User: How does this starting nanobody sit on its target, a cell morphogenesis protein N-terminal domain-containing protein from Mucorineae?

Target: MNFNNEHMNNQNIVTKNSTSSLAEHNSTSISSADYSLNVIFSQFENAADTKMSLILNLGVDSDIDLRKLLGRGVDESFDKVIYSLSSLAATQQSAVIDAVMRWRKAKVEPLDPSVIKRVRTFSDSAPLSRTRQIHSVLKERQSLASVFILCRALIEIIKKLVPGSLPDDLGENLEEIVFNQLKKADPEAIKRSKNRTASMDLFAELIGELFILLML

Nanobody: QVQLVESGGGLVQPGGSLRLSCAASGISLRYYEVGWYRQAPGKQRELVARSASEVDINYADSVKGRFTISRDNDKSTVYLQMNSLKPEDTAVYYCNIRNFFSDDDDDNSSWGQGTQVTVSS

This is the structural model for those sequences.
């Protein structure tokens, strides 16, 4: 996704269908649908990346609560960005799903050393084991927060789909992936972590929406 | 879970080429990160190549320019084209897949049984 300053966004469109079939992506003109997807996804990406940055910069010993930071109703402008993205689902279902899934995968890159440096402003007189502990905490935050955002987006997208509009193999693939997250859950570990509990609740909601969509 | 079956290994002279395949039964790879790892005798398993998409691809420094990872999501198959092979490339090569929901600490990974590659004159 190439997001330029506001004056240049309208000139460059990268369509999702061009990544798997290079011979088919050679359009040089911008359609209304392609422009809308690029603009709306860029708004989602900017808002989501802002949330990720805020969460990663919170103190490592802070007891963060992802529901209170990322939940529905917490930030009206973030909710509207997700709603806007989901409104494209009826006409561009695979492209919208692919975009948010790629966003999520991109968020599990190795932590930037500058993020670790900023968090070390805590009095860290401890040995190198404390540095590794900080790294582990921040990697977990990165993973759980991005999955939370992904699930919120997918839930709204799936709610907008008409039964039968999603290719069968894509819908079944998503259902399998989400169901495996529920199946592999360790009940004791989840009980001790409000943020893993929050993830399980979102996986359950998402599988429920997928079940409704795929049963027809 | 998902069964992964590697193939295409064998004995080859230095400078030769091999193409490894990994069949992932029962799934589309669309939302999976796929990868090749290798383990030489007495060493730990190490990353060779990893791909989340056609454009999100990473290689170990020791194989850049010689190896190419690719995939066919609809055929559930991952490939590793290995050119300009060296004796140092001798190892068991393993295929791995991981869905995009997986946490770093999650073991949703799947591994194959491995295929032996031997580069020897």
């Amino acid at each position: 996704m190439n997001f330029n300053n506001e004056h240049m966004n309208n000139q460059n469109i990268v369509t999702k269908n061009s990544t798997s079939s290079l011979a088919e992506h050679n359009s040089t003109s911008i359609s209304s649908a392609d422009y809308s997807l690029n603009v709306i996804f860029s708004q989602f990406e900017n808002a989501a990346d802002t949330k990720m940055s805020l969460i990663l910069n919170l103190g490592v010993d802070s007891d963060i609560d992802l529901r209170k930071l990322l939940g529905r109703g917490v930030d009206e402008s973030f909710d509207k960005v997700i709603y806007s993205l989901s409104s494209l689902a009826a006409t561009q279902q695979s492209a919208v799903i692919d975009a948010v899934m790629r966003w999520r995968k991109a968020k599990v890159e190795p932590l930037d050393p500058s993020v670790i440096k900023r968090v070390r402003t805590f009095s860290d007189s401890a040995p190198l084991s404390r540095t590794r502990q900080i790294h582990s905490v921040l990697k977990e935050r990165q993973s759980l927060a991005s999955v939370f955002i992904l699930c919120r987006a997918l839930i709204e997208i799936i709610k907008k789909l008409v039964p039968g509009s999603l290719p069968d193999d894509l819908g079944e693939n998503l259902e399998e992936i989400v169901f495996n997250q529920l199946k592999k859950a360790d009940p004791e570990a989840i009980k001790r972590s409000k943020n893993r509990t929050a993830s399980m609740d979102l996986f359950a909601e998402l599988i429920g929406e997928l079940f409704i969509l795929l049963m027809l | 879970q998902v069964q992964l079956v590697e193939s295409g290994g064998g004995l080859v002279q230095p400078g030769g080429s091999l193409r490894l395949s990994c069949a992932a039964s029962g799934i589309s790879l669309r939302y999976y990160e796929v990868g090749w790892y290798r383990q030489a005798p007495g060493k730990q398993r190490e990353l060779v190549a990893r791909s989340a998409s056609e454009v999100d691809i990473n290689y170990a420094d020791s194989v850049k320019g010689r190896f190419t990872i690719s995939r066919d999501n609809d055929k559930s198959t991952v490939y590793l084209q290995m050119n300009s092979l060296k004796p140092e490339d001798t190892a068991v090569y393993y295929c791995n897949i991981r869905n995009f929901f997986s946490d770093d600490d999650d073991d949703n990974s799947s591994w194959g049984q491995g295929t032996q590659v031997t580069v020897s004159s």

Advisor: All structures and binding effects here are computed, not measured. Numbering runs sequentially along each chain, without an antibody scheme.

In the binder's CDR1, Tyr31 lies against target Ile97, Asp98, Met101, Leu170 and Leu174, while Arg30 pairs with target Asp98. In CDR3, Phe100 rests on target Met101 and Lys105, and Phe101 reaches a hydrophobic patch including target Leu150, Ile177 and Phe203.

User: In the first round, does Ser53Trp+Asp104Pro hurt binding?

Advisor: No, it is predicted to help, and both replacements are kept. Binder Ser53 has no stable partner, whereas tryptophan lays its broad ring against target Asp98 and Arg102. The proline trades target Lys139 for Val108 and Glu109, and binder Arg50 gains a salt bridge to that glutamate. Added packing may explain the gain, though neither replacement is tested alone.

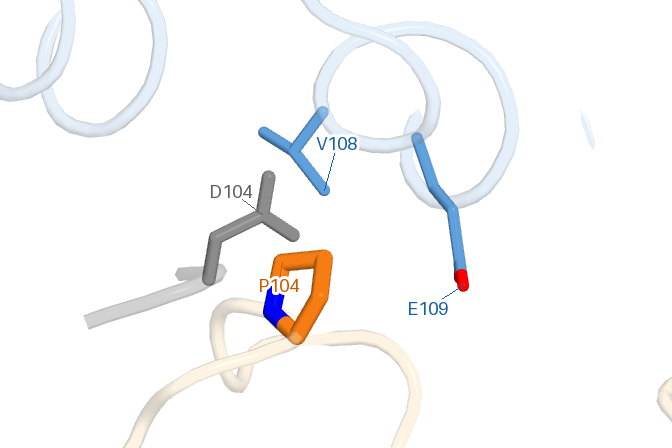
Asp104Pro by target Val108 and Glu109, with the old binder overlaid on the new pose, the old side chain gray, the new orange and target residues blue. In every panel, a dashed line is a polar contact in that particular model; the text follows the consensus of the predictions, so the two can differ.

User: What's the likely effect of Tyr31Val+Asp56Tyr?

Advisor: Likely a large loss against the best design so far. No reliable pose emerges, so the new contacts are unknown. Valine lacks the ring and hydroxyl that let binder Tyr31 cover its patch and hydrogen-bond to target Asp98. Tyrosine cannot supply binder Asp56's salt bridge to target Lys105.

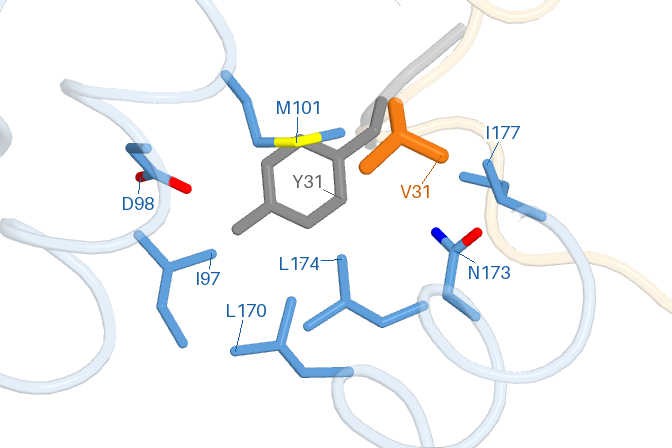
Tyr31Val, overlaid on the earlier pose, near target Ile97, Asp98, Met101 and Leu170.

User: True or false: Leu29Ile+Tyr32His+Asn99Leu would outperform the best design so far.

Advisor: False, it is predicted to underperform. Histidine still meets target Ile177, but the new leucine leaves it and only grazes Lys184. The binder shifts, breaking its Arg30 salt bridge to target Asp98 and forming one to Asp169, so the cost may be spread across the interface.

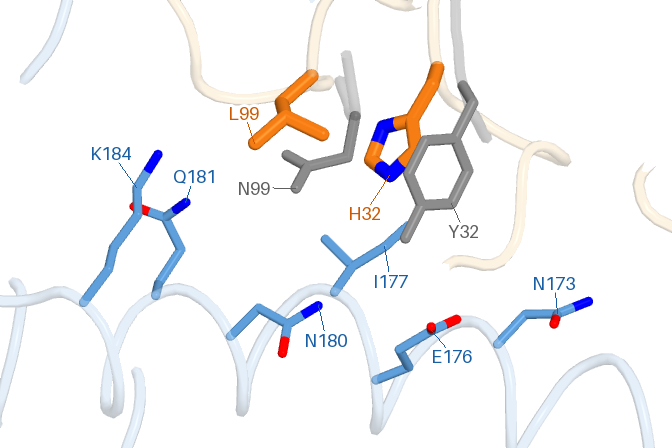
Tyr32His+Asn99Leu near target Ile177, Gln181 and Lys184.

User: Would Trp53Met+Asn99Ala+Pro104Val bind less well than the best design so far?

Advisor: Yes, less well in the prediction. Methionine retains target Asp98 and Arg102, alanine retains Ile177, and valine holds Val108 but loses Glu109. These small differences explain little, though tryptophan's breadth or proline's rigidity may be missed.

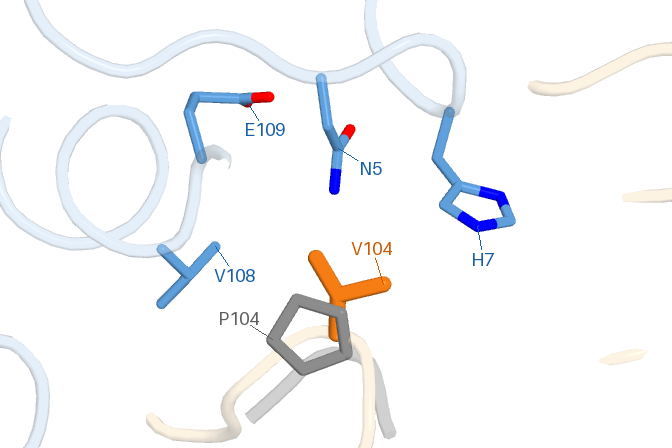
Pro104Val near target Val108 and Glu109.

User: Does Ala52Ile+Val55Asp+Asn108Asp compromise recognition of the target?

Advisor: No, predicted recognition improves, and all three carry forward. Binder position 55, previously without a steady partner, forms a salt bridge with target Arg102. Binder Asp108 adds charge pairing to the existing contact with target Lys184, and isoleucine offers target Lys105 more surface than alanine. Matching acids to these basic residues plausibly outweighs the lost bridge between binder Asp56 and target Lys105.

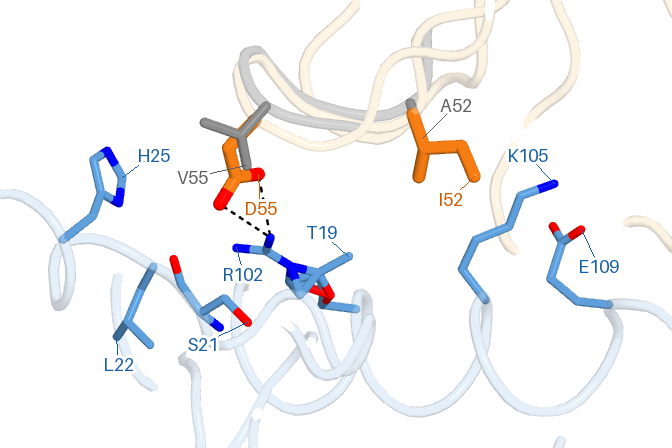
Val55Asp+Ala52Ile near target Arg102, Lys105 and Glu109.

User: Does Leu29Ile+Arg50Met+Phe100Leu hurt binding?

Advisor: Yes, modelled binding falls sharply. Neutral methionine gives up binder Arg50's salt bridge to target Glu109, and isoleucine loses a faint contact with target Asn173. Leucine still touches target Met101 and Lys105, but without a flat ring, and the pose moves. Either the lost charge or the lost ring could be responsible.

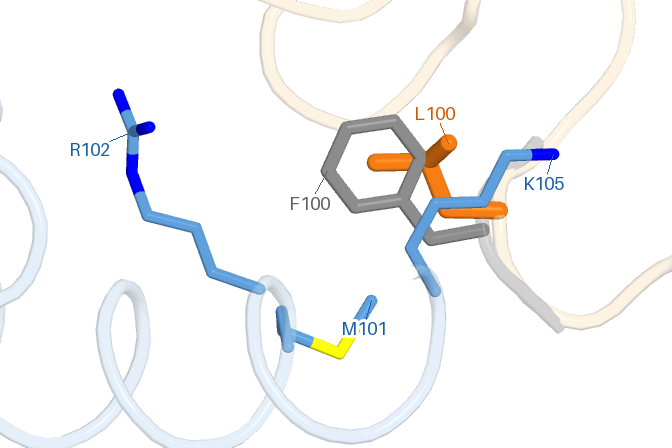
Phe100Leu near target Met101, Arg102 and Lys105.

User: What's the likely effect of Ile27Phe+Phe100Tyr+Phe101Tyr?

Advisor: Likely a steep drop in binding. Binder Phe27 meets target Glu176 more fully, and binder Tyr100 keeps the old packing partners. Binder Tyr101, however, loses target Met101 and Val178 while gaining Val147. Its hydroxyl may be costly to bury among such nonpolar side chains.

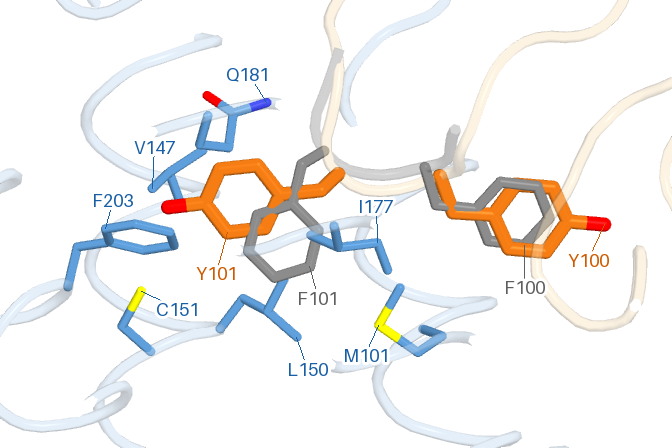
Phe101Tyr+Phe100Tyr near target Met101, Val147, Leu150 and Phe203.

User: True or false: Asn99Val+Phe101Asp+Ser102Leu would outperform the best design so far.

Advisor: False, it is expected to bind far worse. Aspartate abandons the hydrophobic patch for target Gln181 and Lys184, and the binder repositions. Valine stays on target Ile177, and leucine moves onto Ile177, Gln181 and Phe203, apparently without making up for the missing phenyl ring.

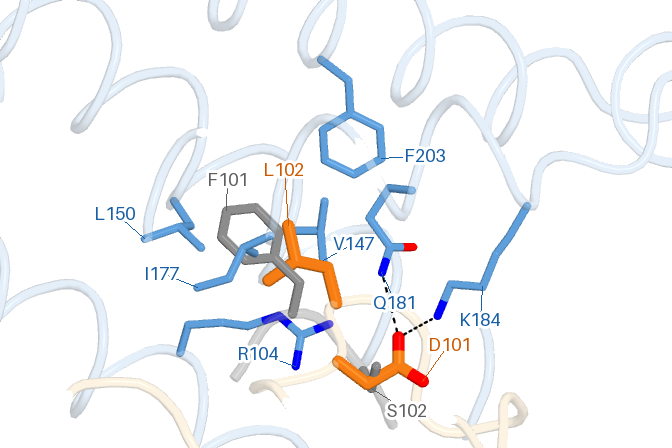
Phe101Asp+Ser102Leu near target Ile177, Gln181, Lys184 and Phe203.

User: Would Leu29Gln+Ile52Tyr+Asp55Trp bind less well than the best design so far?

Advisor: Yes, far less well, as computed. Tyrosine keeps target Lys105, while glutamine loses a glancing contact with target Asn173. Binder Trp55 exchanges a salt bridge for packing on target Asp98 and Arg102, and binder Trp53 loses that arginine. The tryptophans may be competing for one surface.

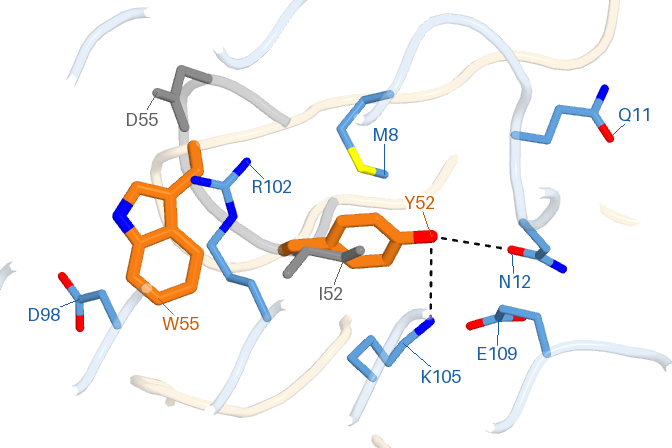
Asp55Trp+Ile52Tyr near target Asp98, Arg102 and Lys105, with the old binder overlaid on the new pose.

User: Does Ile57Thr+Arg98Lys+Asn99Asp compromise recognition?

Advisor: No, modelled recognition improves, making this the best design so far. Binder Asp99 stays against target Ile177 and adds a hydrogen bond to Gln181, while binder Phe100 picks up target Arg102. A short acceptor seems suited to this polar edge of the patch. Binder positions 57 and 98 have no lasting target contact before or after, but could contribute indirectly.

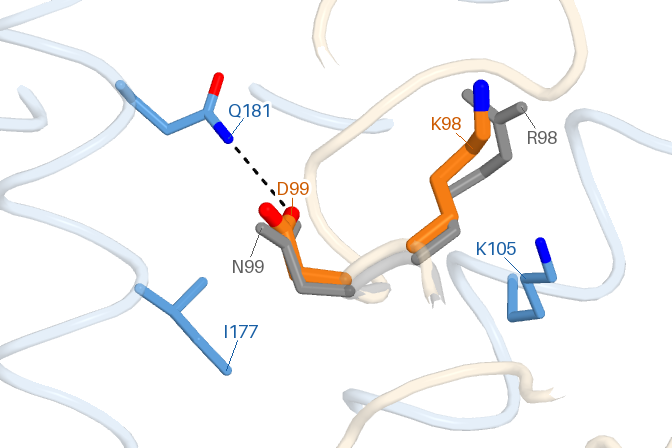
Asn99Asp+Arg98Lys with target Lys105, Ile177 and Gln181.

User: Does Arg50His+Asp99Phe+Asp108Glu hurt binding?

Advisor: Yes, the predicted damage is large. Histidine loses the salt bridge to target Glu109, and glutamate, despite keeping the charge, loses the one to target Lys184. Phenylalanine touches target Ile177 and Asn180 but cannot hydrogen-bond to Gln181. The pose changes too, taking binder Tyr31 off target Leu170 and Leu174.

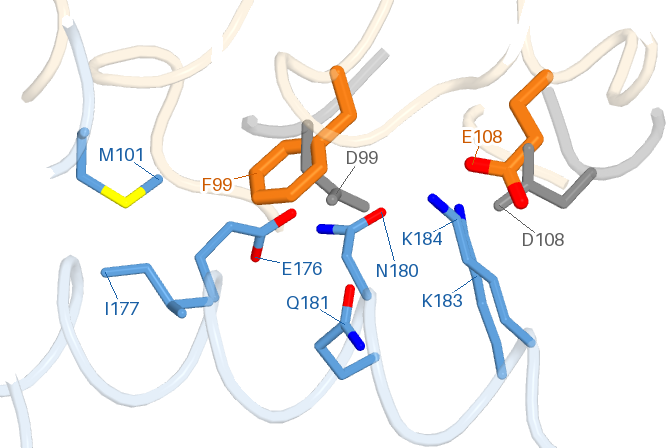
Asp99Phe+Asp108Glu near target Ile177, Asn180, Gln181 and Lys184.

User: What's the likely effect of Trp53Ser+Asp99Asn?

Advisor: Likely a loss in binding. Serine leaves target Asp98 and merely brushes Arg102, which also loses its salt bridge with binder Asp55. Asparagine here preserves both the packing on target Ile177 and the hydrogen bond to Gln181. That points toward the missing tryptophan, though aspartate's charge may also matter.

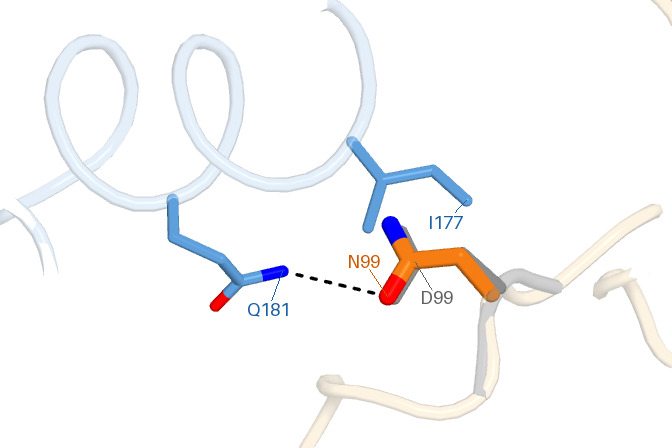
Asp99Asn near target Ile177 and Gln181.

User: True or false: Asp99Thr+Phe101Val would outperform the best design so far.

Advisor: False, its computed binding is much weaker. Valine is hydrophobic but short, and no longer reaches target Leu150, Leu154 or Val178, suggesting that this patch needs size as well. Threonine keeps target Ile177 but drops the hydrogen bond to Gln181.

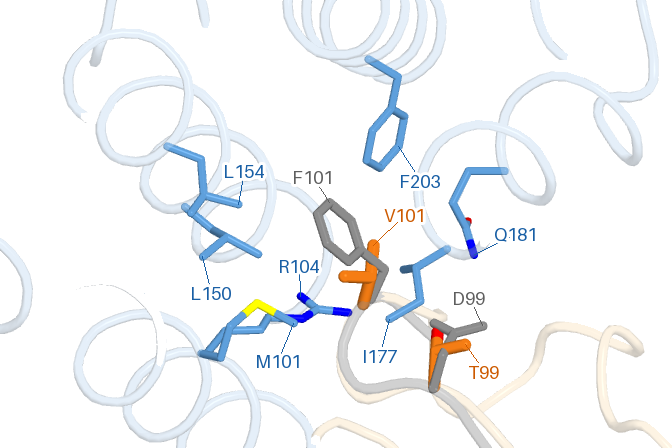
Phe101Val+Asp99Thr with target Leu150, Leu154, Ile177 and Gln181.

User: Would Asp99Glu+Asp105Thr bind less well than the best design so far?

Advisor: Yes, much less well by prediction. Threonine reduces a salt bridge with target Lys139 to simple packing. Glutamate keeps the old partners and adds a hydrogen bond to target Asn180, yet binder Phe100 and Ser102 lose their backbone hydrogen bonds with target Arg104. Either replacement might unsettle the loop.

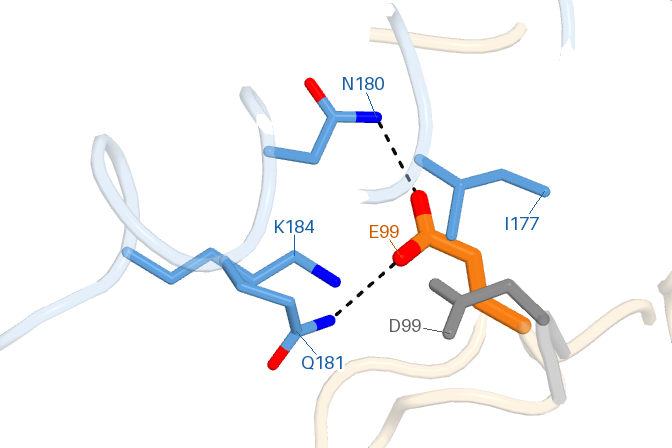
Asp99Glu near target Ile177, Asn180 and Gln181.

User: Does Tyr32Phe+Arg50Gly+Asp99Glu compromise recognition?

Advisor: Yes, predicted recognition suffers badly. Phenylalanine and glutamate both stay on target Ile177, and glutamate still bonds to Gln181, though binder Ser102 no longer does. Glycine removes the salt bridge to target Glu109 and may loosen the binder's backbone. The longer acid could share the blame.

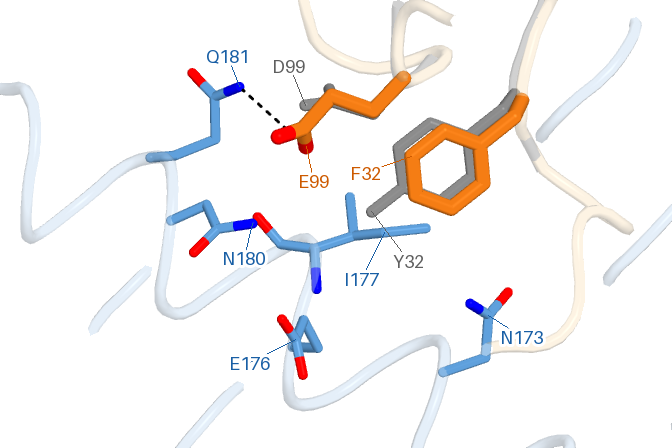
Asp99Glu+Tyr32Phe near target Glu176, Ile177 and Gln181.

User: Does Ser28Gln+Arg30Gly+Tyr31Val hurt binding?

Advisor: Yes, a large loss is expected. Glutamine trades hydrogen bonds with target Asn173 for contact with Asp169, and glycine forfeits the salt bridge to target Asp98. Valine retains only target Met101 and Leu170 from tyrosine's broad footprint, so CDR1 probably loses much of its grip.

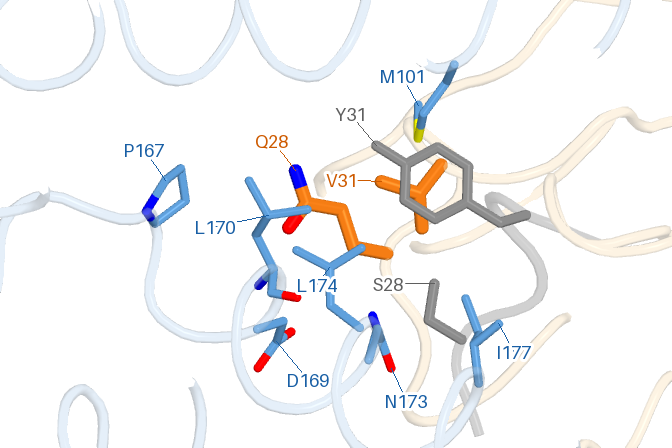
Tyr31Val+Ser28Gln near target Met101, Asp169, Leu170 and Asn173.

User: Which design is best overall?

Advisor: The one carrying Ala52Ile+Ser53Trp+Val55Asp+Ile57Thr+Arg98Lys+Asn99Asp+Asp104Pro+Asn108Asp. It is predicted to bind far better than the start, with a confidently modelled interface.

Its sequence: QVQLVESGGGLVQPGGSLRLSCAASGISLRYYEVGWYRQAPGKQRELVARSIWEDDTNYADSVKGRFTISRDNDKSTVYLQMNSLKPEDTAVYYCNIKDFFSDPDDDDSSWGQGTQVTVSS

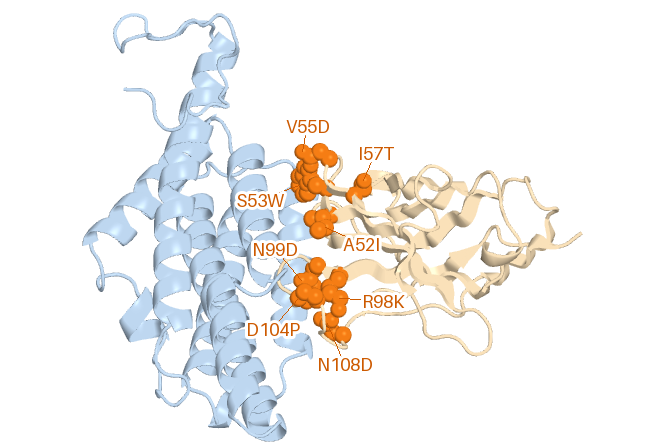
The whole final complex, with the target pale blue, the binder pale orange and side chains that differ from the start as orange spheres.

User: What does this target want from a binder?

Advisor: The predictions favor an aromatic center: binder Tyr31 spanning target Asp98, Met101 and Leu174, Phe100 on target Met101 and Lys105, and Phe101 reaching target Leu150, Val178 and Phe203. Alongside, they favor a broad binder Trp53 against target Arg102, and binder Pro104 against target Val108.

Around that center, they favor complementary charges, pairing binder Arg30, Arg50, Asp55, Asp105 and Asp108 with target Asp98, Glu109, Arg102, Lys139 and Lys184, respectively. A short acid at binder position 99 appears to suit target Gln181.

They disfavor shrinking binder Tyr31, making binder Phe101 smaller or more polar, removing those salt bridges, or lengthening the binder's acids at 99 and 108. Because the replacements come in groups, each single-position preference remains an inference.